# Exploring replacements in a nanobody against a DNA repair methyltransferase

Target, methylated-DNA--protein-cysteine methyltransferase from an unclassified Bacteriovorax: MQLTFKSEFGMIKISGCERYIRSVEIVKEDNNIDEKNLPEHFFKAQTQLREFFSGARKEFDLPLKPEGTEFQLAVWNEMLKIPYGETVSYGEIGQRIQRPKAYQAIGSACGKNPIPFIIPCHRVVAANGIGGFSLGLQSKKNLLNLESCSN

Starting nanobody: QVQLAESGGGLVQAGGSLRLSCAASGRTSSLLAMGWFRQAPGKERDFVAGIRWGYTSAYYADSVKGRFTITRDNYKNTLYLQMDSLKPEDTAVYYCKGFRYIPSEEIYENVWGQGTLVTVSS

Backbone model:
Amino acid sequence: MQLTFKSEFGMIKISGCERYIRSVEIVKEDNNIDEKNLPEHFFKAQTQLREFFSGARKEFDLPLKPEGTEFQLAVWNEMLKIPYGETVSYGEIGQRIQRPKAYQAIGSACGKNPIPFIIPCHRVVAANGIGGFSLGLQSKKNLLNLESCSN
Amino acid sequence: QVQLAESGGGLVQAGGSLRLSCAASGRTSSLLAMGWFRQAPGKERDFVAGIRWGYTSAYYADSVKGRFTITRDNYKNTLYLQMDSLKPEDTAVYYCKGFRYIPSEEIYENVWGQGTLVTVSS
């Protein structure tokens, strides 16, 4: 099941099952996918993402089921705890999951986040700068600026 | 399962204060964050204030910054909203929201309380 819509970050594709959102990604073009009979949480996700991109929404209310390894889920779980308008370092994530030496593995897990924006990998930064972002550094800068100005 | 119960609503005059409470019970160790939302008549639920586990900083909607303070009591698993300098536009049903992770199913879900009415008269 999937729903696509245009945004200032590109064409957003929301994917999931009957009960959960599983992924959000930027795609190159609109697929002619039948949107009939989609569960309500797909339309809620579209609405909430649009509100988030405008700066009007600071909290999501969506059912999520990101799939990953136990380590990835631990990292994503800590990312979900980062407040709107704040950032943490990869090292701080490592301290919180009791893996303080796993800096590069944490960075890899952040990059493999299946639900960007909602699981806020853009709020994780390097000690010496912005760090990486799976949707590109300009998108990360735009999101951080949005959250800083709206907080 | 997590249950949320709000209390402390009521009628207050403009300029007054109220303190809302949200008691969390059940499997509260699954909570990652809690917050307050409100719904005025004929409007959608709007964010008011939030706090995340492991962080001391709170975050607020612009309309309540400087007037409302969110706090928590870790021992009682209770979230508080101190509302000062109340205005008639603060009149709403106030809802407590919890965001939880369920490890056995690897899912994230929101849970809502039933709400408590706050009426601010001029």
């Amino acid at each position: 099941m999937q729903l696509t819509f245009k945004s200032e970050f590109g064409m957003i594709k929301i994917s999931g099952c009957e009960r959960y959102i599983r992924s959000v990604e930027i795609v190159k073009e609109d697929n002619n996918i039948d949107e009939k009979n989609l569960p309500e949480h797909f339309f809620k996700a579209q609405t909430q993402l649009r509100e988030f991109f405008s700066g009007a929404r600071k909290e999501f209310d969506l059912p999520l089921k990101p799939e990953g390894t136990e380590f990835q889920l631990a990292v994503w779980n800590e990312m979900l705890k980062i407040p709107y308008g704040e950032t943490v370092s990869y090292g701080e994530i490592g301290q919180r999951i009791q893996r303080p030496k796993a800096y590069q593995a944490i960075g890899s897990a952040c990059g493999k986040n299946p639900i960007p924006f909602i699981i806020p990998c853009h709020r994780v930064v390097a000690a010496n700068g912005i760090g990486g972002f799976s949707l590109g550094l300009q998108s990360k800068k735009n999101l951080l600026n949005l959250e800083s100005c709206s907080n | 399962q997590v249950q949320l119960a709000e209390s402390g609503g009521g009628l207050v005059q403009a300029g007054g204060s109220l303190r809302l409470s949200c008691a969390a019970s059940g499997r509260t160790s699954s909570l990652l964050a809690m917050g307050w939302f409100r719904q005025a008549p004929g409007k959608e639920r709007d964010f008011v204030a939030g706090i995340r586990w492991g962080y001391t900083s709170a975050y607020y909607a612009d309309s309540v910054k400087g007037r409302f303070t969110i706090t928590r009591d870790n021992y009682k698993n209770t979230l508080y909203l101190q509302m000062d300098s109340l205005k008639p536009e603060d009149t709403a049903v106030y809802y407590c929201k919890g965001f939880r992770y369920i490890p056995s199913e690897e899912i994230y879900e929101n849970v809502w309380g039933q709400g408590t009415l706050v009426t601010v008269s001029s």

The site combined a target loop spanning K58 to P66, a helix bearing L73, N77, L80 and K81, and a patch from I82 to R96. The nanobody's CDR2 covered that patch, CDR3 met the helix and loop, and framework residues lay against target K58, E59 and D61. Numbering is sequential along each chain and follows no antibody scheme.

All structures and outcomes described here were predicted by a model, and none was measured. Each variant was compared with its parent sequence, the best design up to that point.

## 1. L32E

L32E was predicted to strongly disfavor complex formation. In CDR1, leucine had rested against target N77 and K81. The variant could not be placed reliably, but the cost may have come from putting a charge where nonpolar packing was needed, even with a lysine nearby.

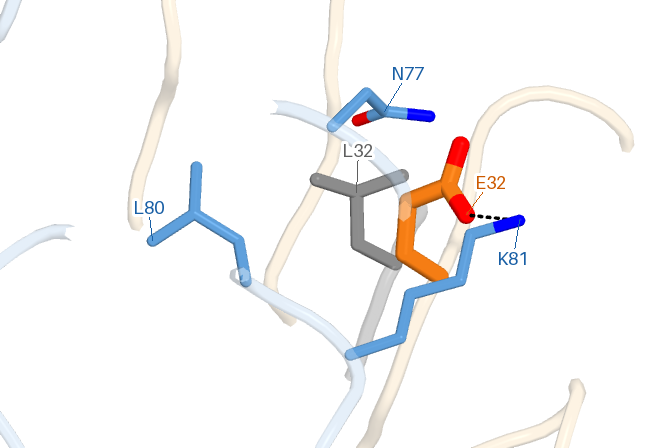
L32E is shown with the old side chain gray, the new one orange, and target N77, L80 and K81 blue. The close-ups each come from a single predicted structure, whose polar contacts are dashed; the text follows the consensus of the predictions, so the two can differ.

## 2. S57T/F99M

With S57T/F99M, the predicted verdict for binding was impairment. S57 in CDR2 had hydrogen-bonded to target E86, and F99 in CDR3 had touched target L80. Threonine adds a branch beside the hydroxyl, while methionine replaces a rigid ring with a flexible chain. No dependable complex emerged, and either change could have been responsible.

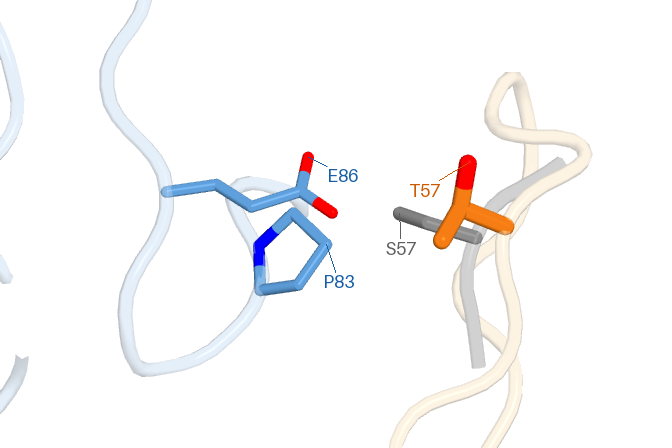
S57T is shown beside target P83 and E86.

## 3. Y55E/F99A

Variant Y55E/F99A behaved in the model as a severely compromised binder. Y55 in CDR2 had lain across target K81, I82, P83, V88 and R96. Removing its ring along with that of binder F99 probably stripped packing from two places at once, although the resulting arrangement was uncertain.

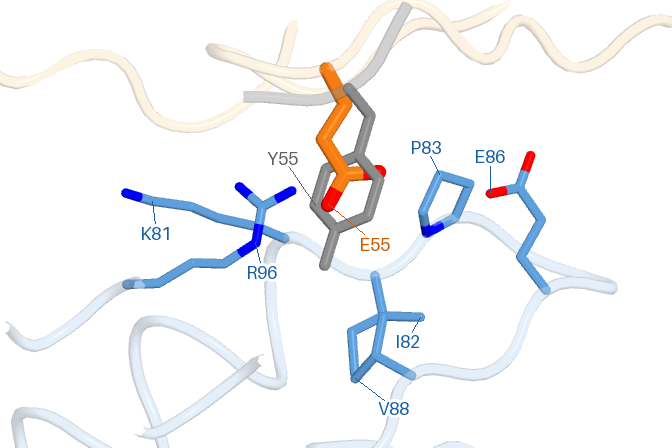
Y55E is overlaid on the parent's pose, with target K81, I82, P83, E86, V88 and R96.

## 4. G54R/Y55M

Once G54R/Y55M was made, the binder was expected to grip far more loosely than its parent. The backbone of G54 in CDR2 had hydrogen-bonded to target R96. Arginine may have crowded or repelled that residue, while methionine gave up the neighboring tyrosine's flat surface. No reliable structure was obtained to distinguish these explanations.

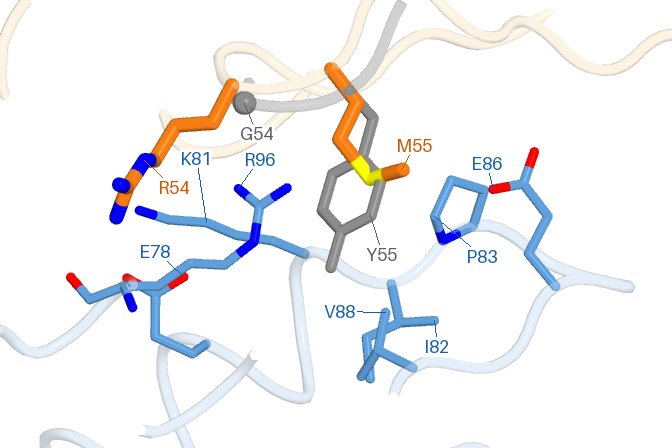
G54R/Y55M is overlaid on the parent's pose, with target E78, K81, I82, P83, E86, V88 and R96.

## 5. Y108W

Y108W was predicted to strongly favor complex formation. This CDR3 position kept its backbone hydrogen bond with target L64 and its packing against L64, P66 and L80. Tryptophan also reached target L73 and N77, forming a hydrogen bond with the latter. Its larger ring system apparently filled the space between loop and helix better, while offering a polar NH group. This variant became the parent sequence.

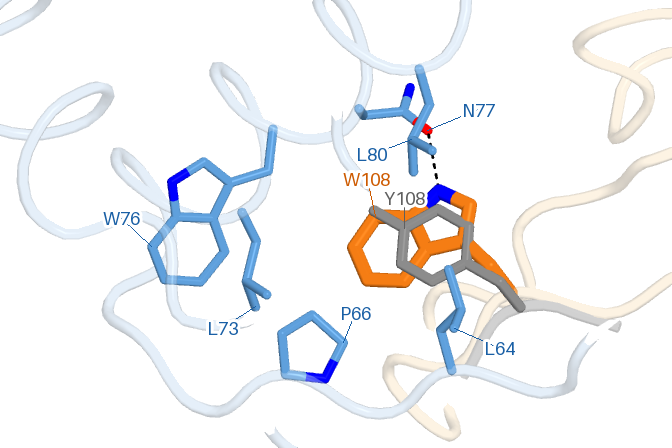
Y108W is shown among target L64, P66, L73, W76, N77 and L80.

## 6. Y55D/Y59R

For Y55D/Y59R, the computed verdict was severe impairment. In CDR2, R59 turned a hydrogen bond with target E59 into a salt bridge and traded contact with target P83 for K58. Binder D55 held no lasting contact, and G54 lost its bond to target R96. New salt bridges, including one from binder K97 to target D61, apparently could not repay the lost packing.

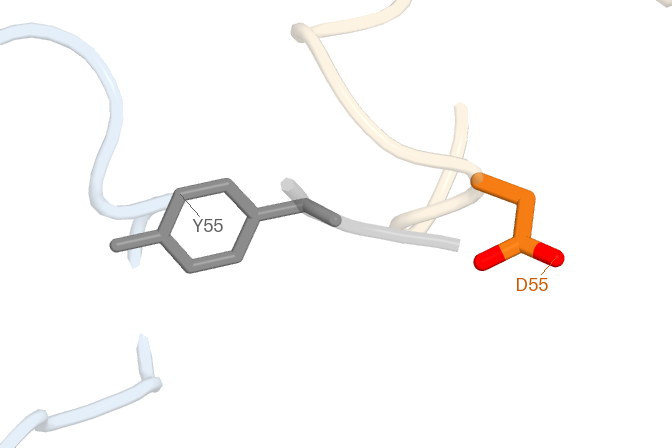
Y55D is shown with the parent laid onto the new pose and no target residue near enough to draw.

## 7. R52E

Variant R52E was modelled as a badly compromised binder. R52 in CDR2 had formed a salt bridge with target E59, hydrogen-bonded to the backbone of L80 and leaned on K81 and P83. Glutamate cannot donate that hydrogen bond and would probably repel target E59, though no trustworthy pose was available to show this.

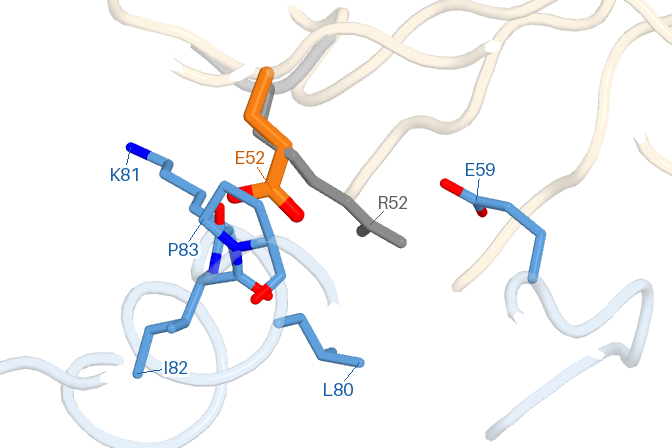
R52E is overlaid on the parent's pose, with target E59, L80, K81, I82 and P83.

## 8. Y55D

With Y55D alone, the predicted grip was far looser than the parent's. Aspartate lost all of the tyrosine's packing and sat near the like-charged target E86. Binder G54 and S57 also lost their hydrogen bonds to target R96 and E86. A short acidic side chain here was thus enough to unsettle the neighboring CDR2 contacts.

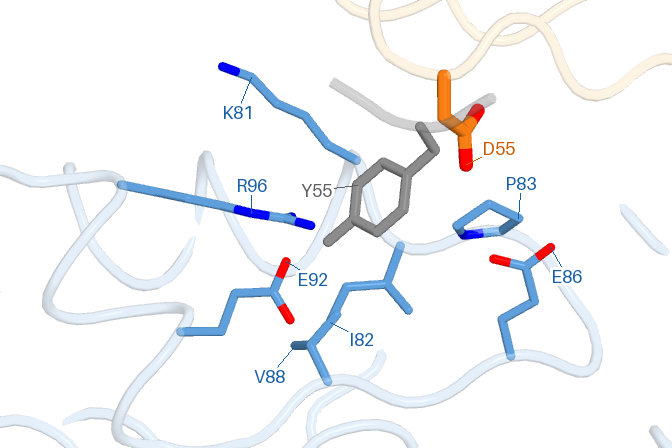
Y55D is shown with target K81, I82, P83, E86, V88, E92 and R96.

## 9. F99M/N110V

F99M/N110V was computed to strongly disfavor complex formation. In CDR3, F99 had contacted target L80, and N110 had hydrogen-bonded to target D61, which valine's side chain cannot do. The variant's placement was unresolved. F99M had now appeared in two setbacks, but never alone, so its share remained unknown.

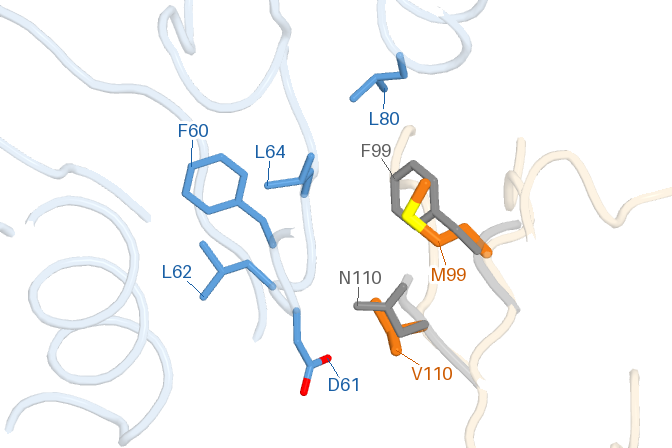
F99M/N110V is overlaid on the parent's pose, with target F60, D61, L62, L64 and L80.

## 10. Y55D/Y101R

When Y55D/Y101R was introduced, the predicted verdict was severe impairment. Y101 in CDR3 had rested on target N77, and no credible complex showed what arginine did instead. Because Y55D had been very damaging by itself, this result said little about Y101R.

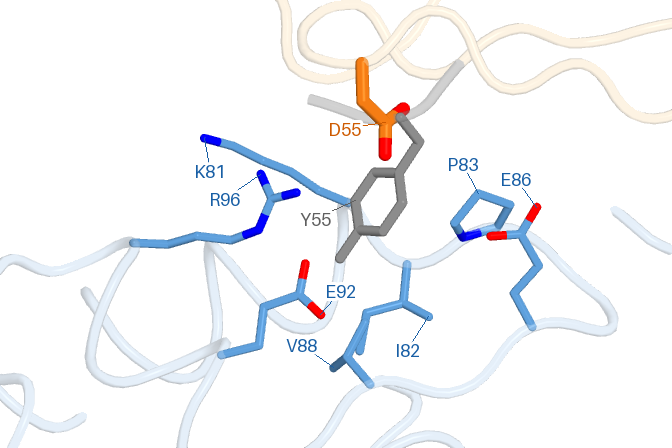
Y55D is overlaid on the parent's pose, with target K81, I82, P83, E86, V88, E92 and R96.

## 11. T56P/E106Q

Variant T56P/E106Q behaved as an improved binder in the prediction. Position 56 in CDR2 had no persistent target contact before or after, and position 106 in CDR3 stayed against target L73, so the contacts did not explain the gain. Proline may have stiffened its loop, or a neutral amide may have suited the leucine better. Both replacements entered the parent sequence.

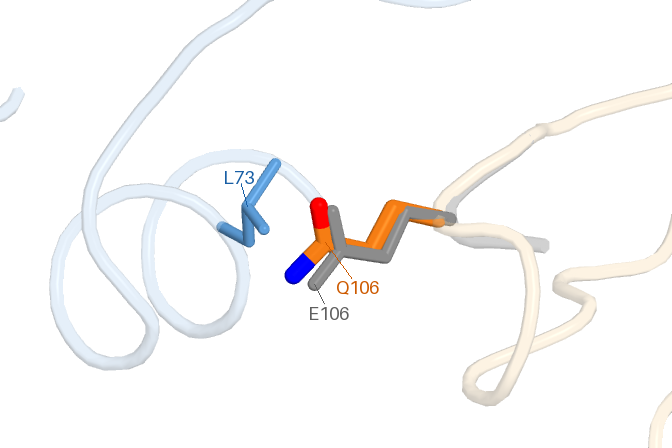
E106Q is shown beside target L73.

## 12. I107W

Once I107W was made, the binder was expected to grip more loosely than its parent. In CDR3, tryptophan kept the contacts with target Y20 and K65 and added P63. Binder E105 and N110 even gained hydrogen bonds. These additions left the decline unexplained, a reminder that more contacts need not mean a better fit.

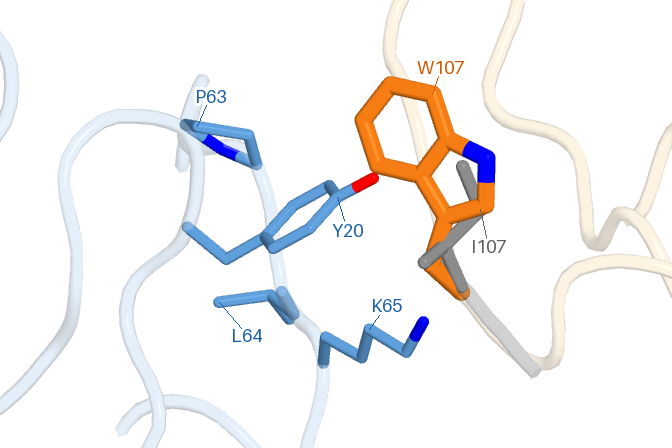
I107W is shown with target Y20, P63, L64 and K65.

## 13. Y59L/Y101V

Y59L/Y101V was predicted to strongly disfavor complex formation. Binder L59 touched target K58, E59 and Y84 but lacked the hydroxyl that had bonded to E59. Binder V101 still met target N77. Elsewhere, binder K97 lost its salt bridge to target E59, and W108 its hydrogen bond to target N77, suggesting that one or both tyrosines had supported nearby polar contacts.

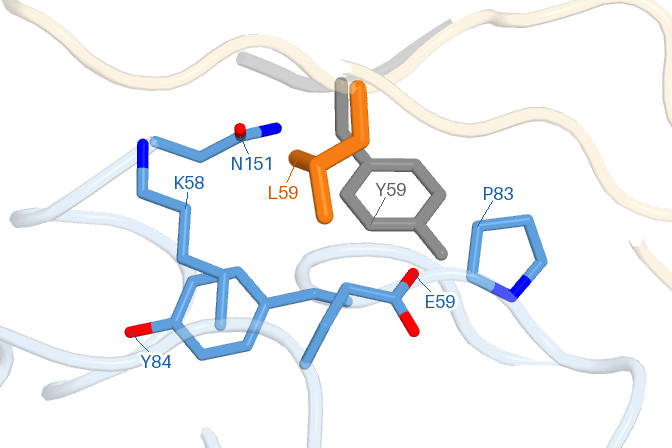
Y59L is shown with target K58, E59, P83, Y84 and N151.

## 14. G54R/E105D

For G54R/E105D, the modelled verdict was severe impairment. Binder R54 pressed against target R96, bringing two positive charges together, while position 105 in CDR3 only grazed the target in either form. Binder D62, K97 and W112 also lost contacts along the target loop. Repulsion at position 54 would fit variant 4 too, although G54R was never tested alone.

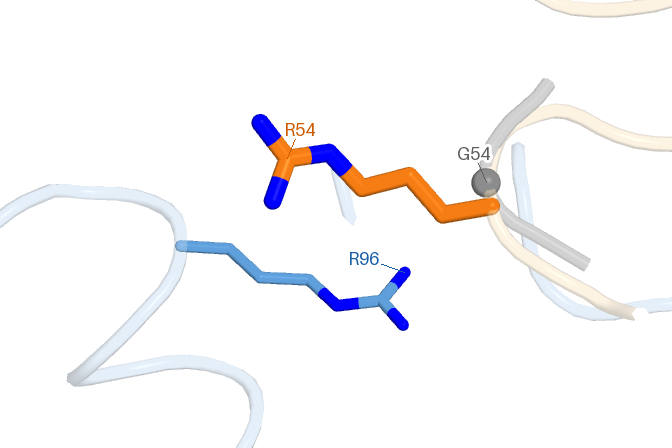
G54R is shown beside target R96.

## 15. Y55R/I107V

Variant Y55R/I107V was modelled as an improved binder. R55 retained packing against target P83 and V88, touched E86, hydrogen-bonded to the backbone of T87 and formed a salt bridge with E92. These gains plausibly outweighed its closeness to target R96. Binder R52 gained contact with target I82, and W53 and G54 with target K81, although Y101 left target N77.

The smaller V107 kept its contacts with target Y20 and K65. Neither replacement was isolated, and both passed into the parent sequence.

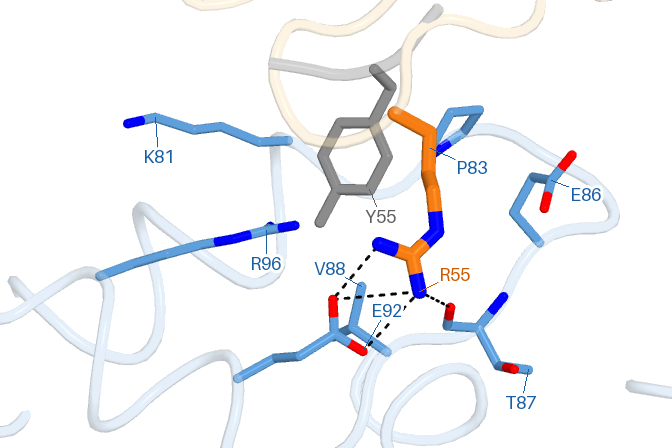
Y55R is shown with target K81, P83, E86, T87, V88, E92 and R96.

## 16. R55Y/Q106E

With R55Y/Q106E, the predicted grip was looser than the parent's. Tyrosine recovered its earlier packing but gave up the bonds to target T87 and E92, and the new contacts of binder R52, W53 and G54 disappeared. Binder E106 still touched target L73. The result supported keeping R55 and Q106 together, without separating their contributions.

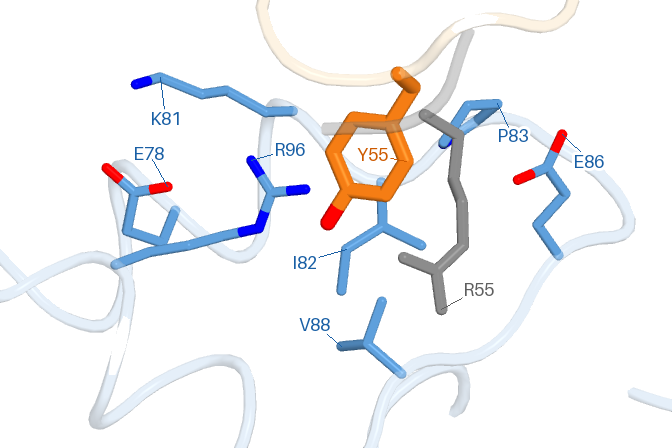
R55Y is shown with target E78, K81, I82, P83, E86, V88 and R96.

## 17. R52K/V107Y

R52K/V107Y was predicted to disfavor complex formation. Lysine preserved the salt bridge with target E59 but lost the hydrogen bond to L80 and the contact with I82, suggesting that arginine's branched tip supplied more than charge. Binder Y107 met the same target residues as valine, Y20 and K65. Given variant 12, its bulk may also have contributed.

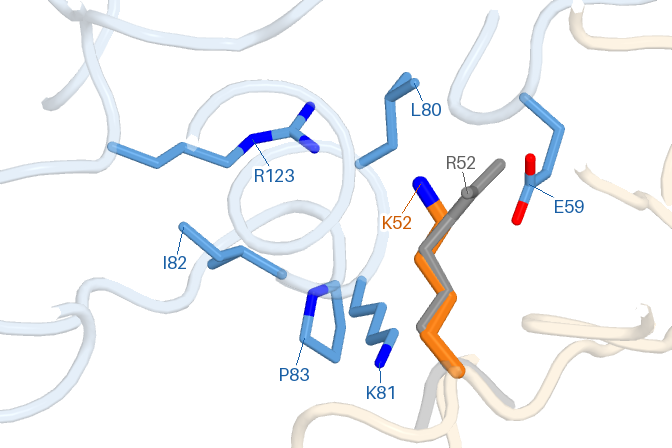
R52K is shown with target E59, L80, K81, I82, P83 and R123.

## The final design and what the target favors

The best design was variant 15, carrying Y55R/T56P/E106Q/I107V/Y108W. It was predicted to bind far better than the starting nanobody, with a confidently modelled interface.

Final sequence: QVQLAESGGGLVQAGGSLRLSCAASGRTSSLLAMGWFRQAPGKERDFVAGIRWGRPSAYYADSVKGRFTITRDNYKNTLYLQMDSLKPEDTAVYYCKGFRYIPSEQVWENVWGQGTLVTVSS

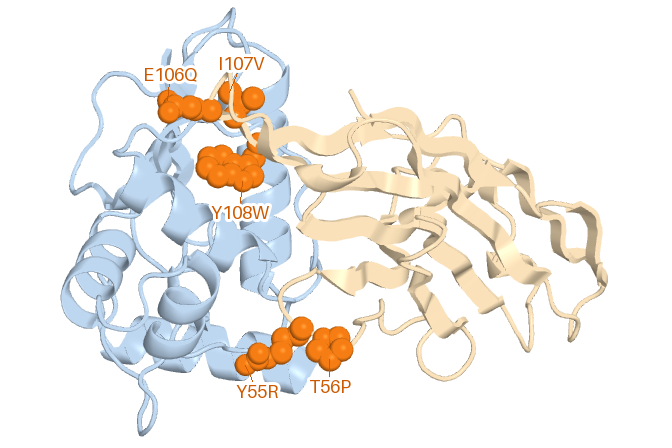
The final complex is shown with the target pale blue, the binder pale orange and the changed side chains as orange spheres.

The predictions most clearly favored tryptophan at binder position 108, spanning the target's loop and helix. In CDR2, they favored arginine at 52 to link target E59 and L80, and a long side chain at 55 to cover target P83 and V88, with arginine also reaching E92. Binder P56 and Q106 were favored as a pair, as were R55 and V107.

The best design retained binder L32 and F99 for nonpolar packing, G54 for close backbone contact, and S57, Y59, K97 and N110 as polar partners for target E86, E59 and D61. The predictions argued against acidic residues at binder positions 32, 52 and 55, and against bulky aromatics at 107, where a compact aliphatic side chain sufficed. Less directly, paired replacements warned against putting arginine at 54 or removing the rings at 59, 99 and 101.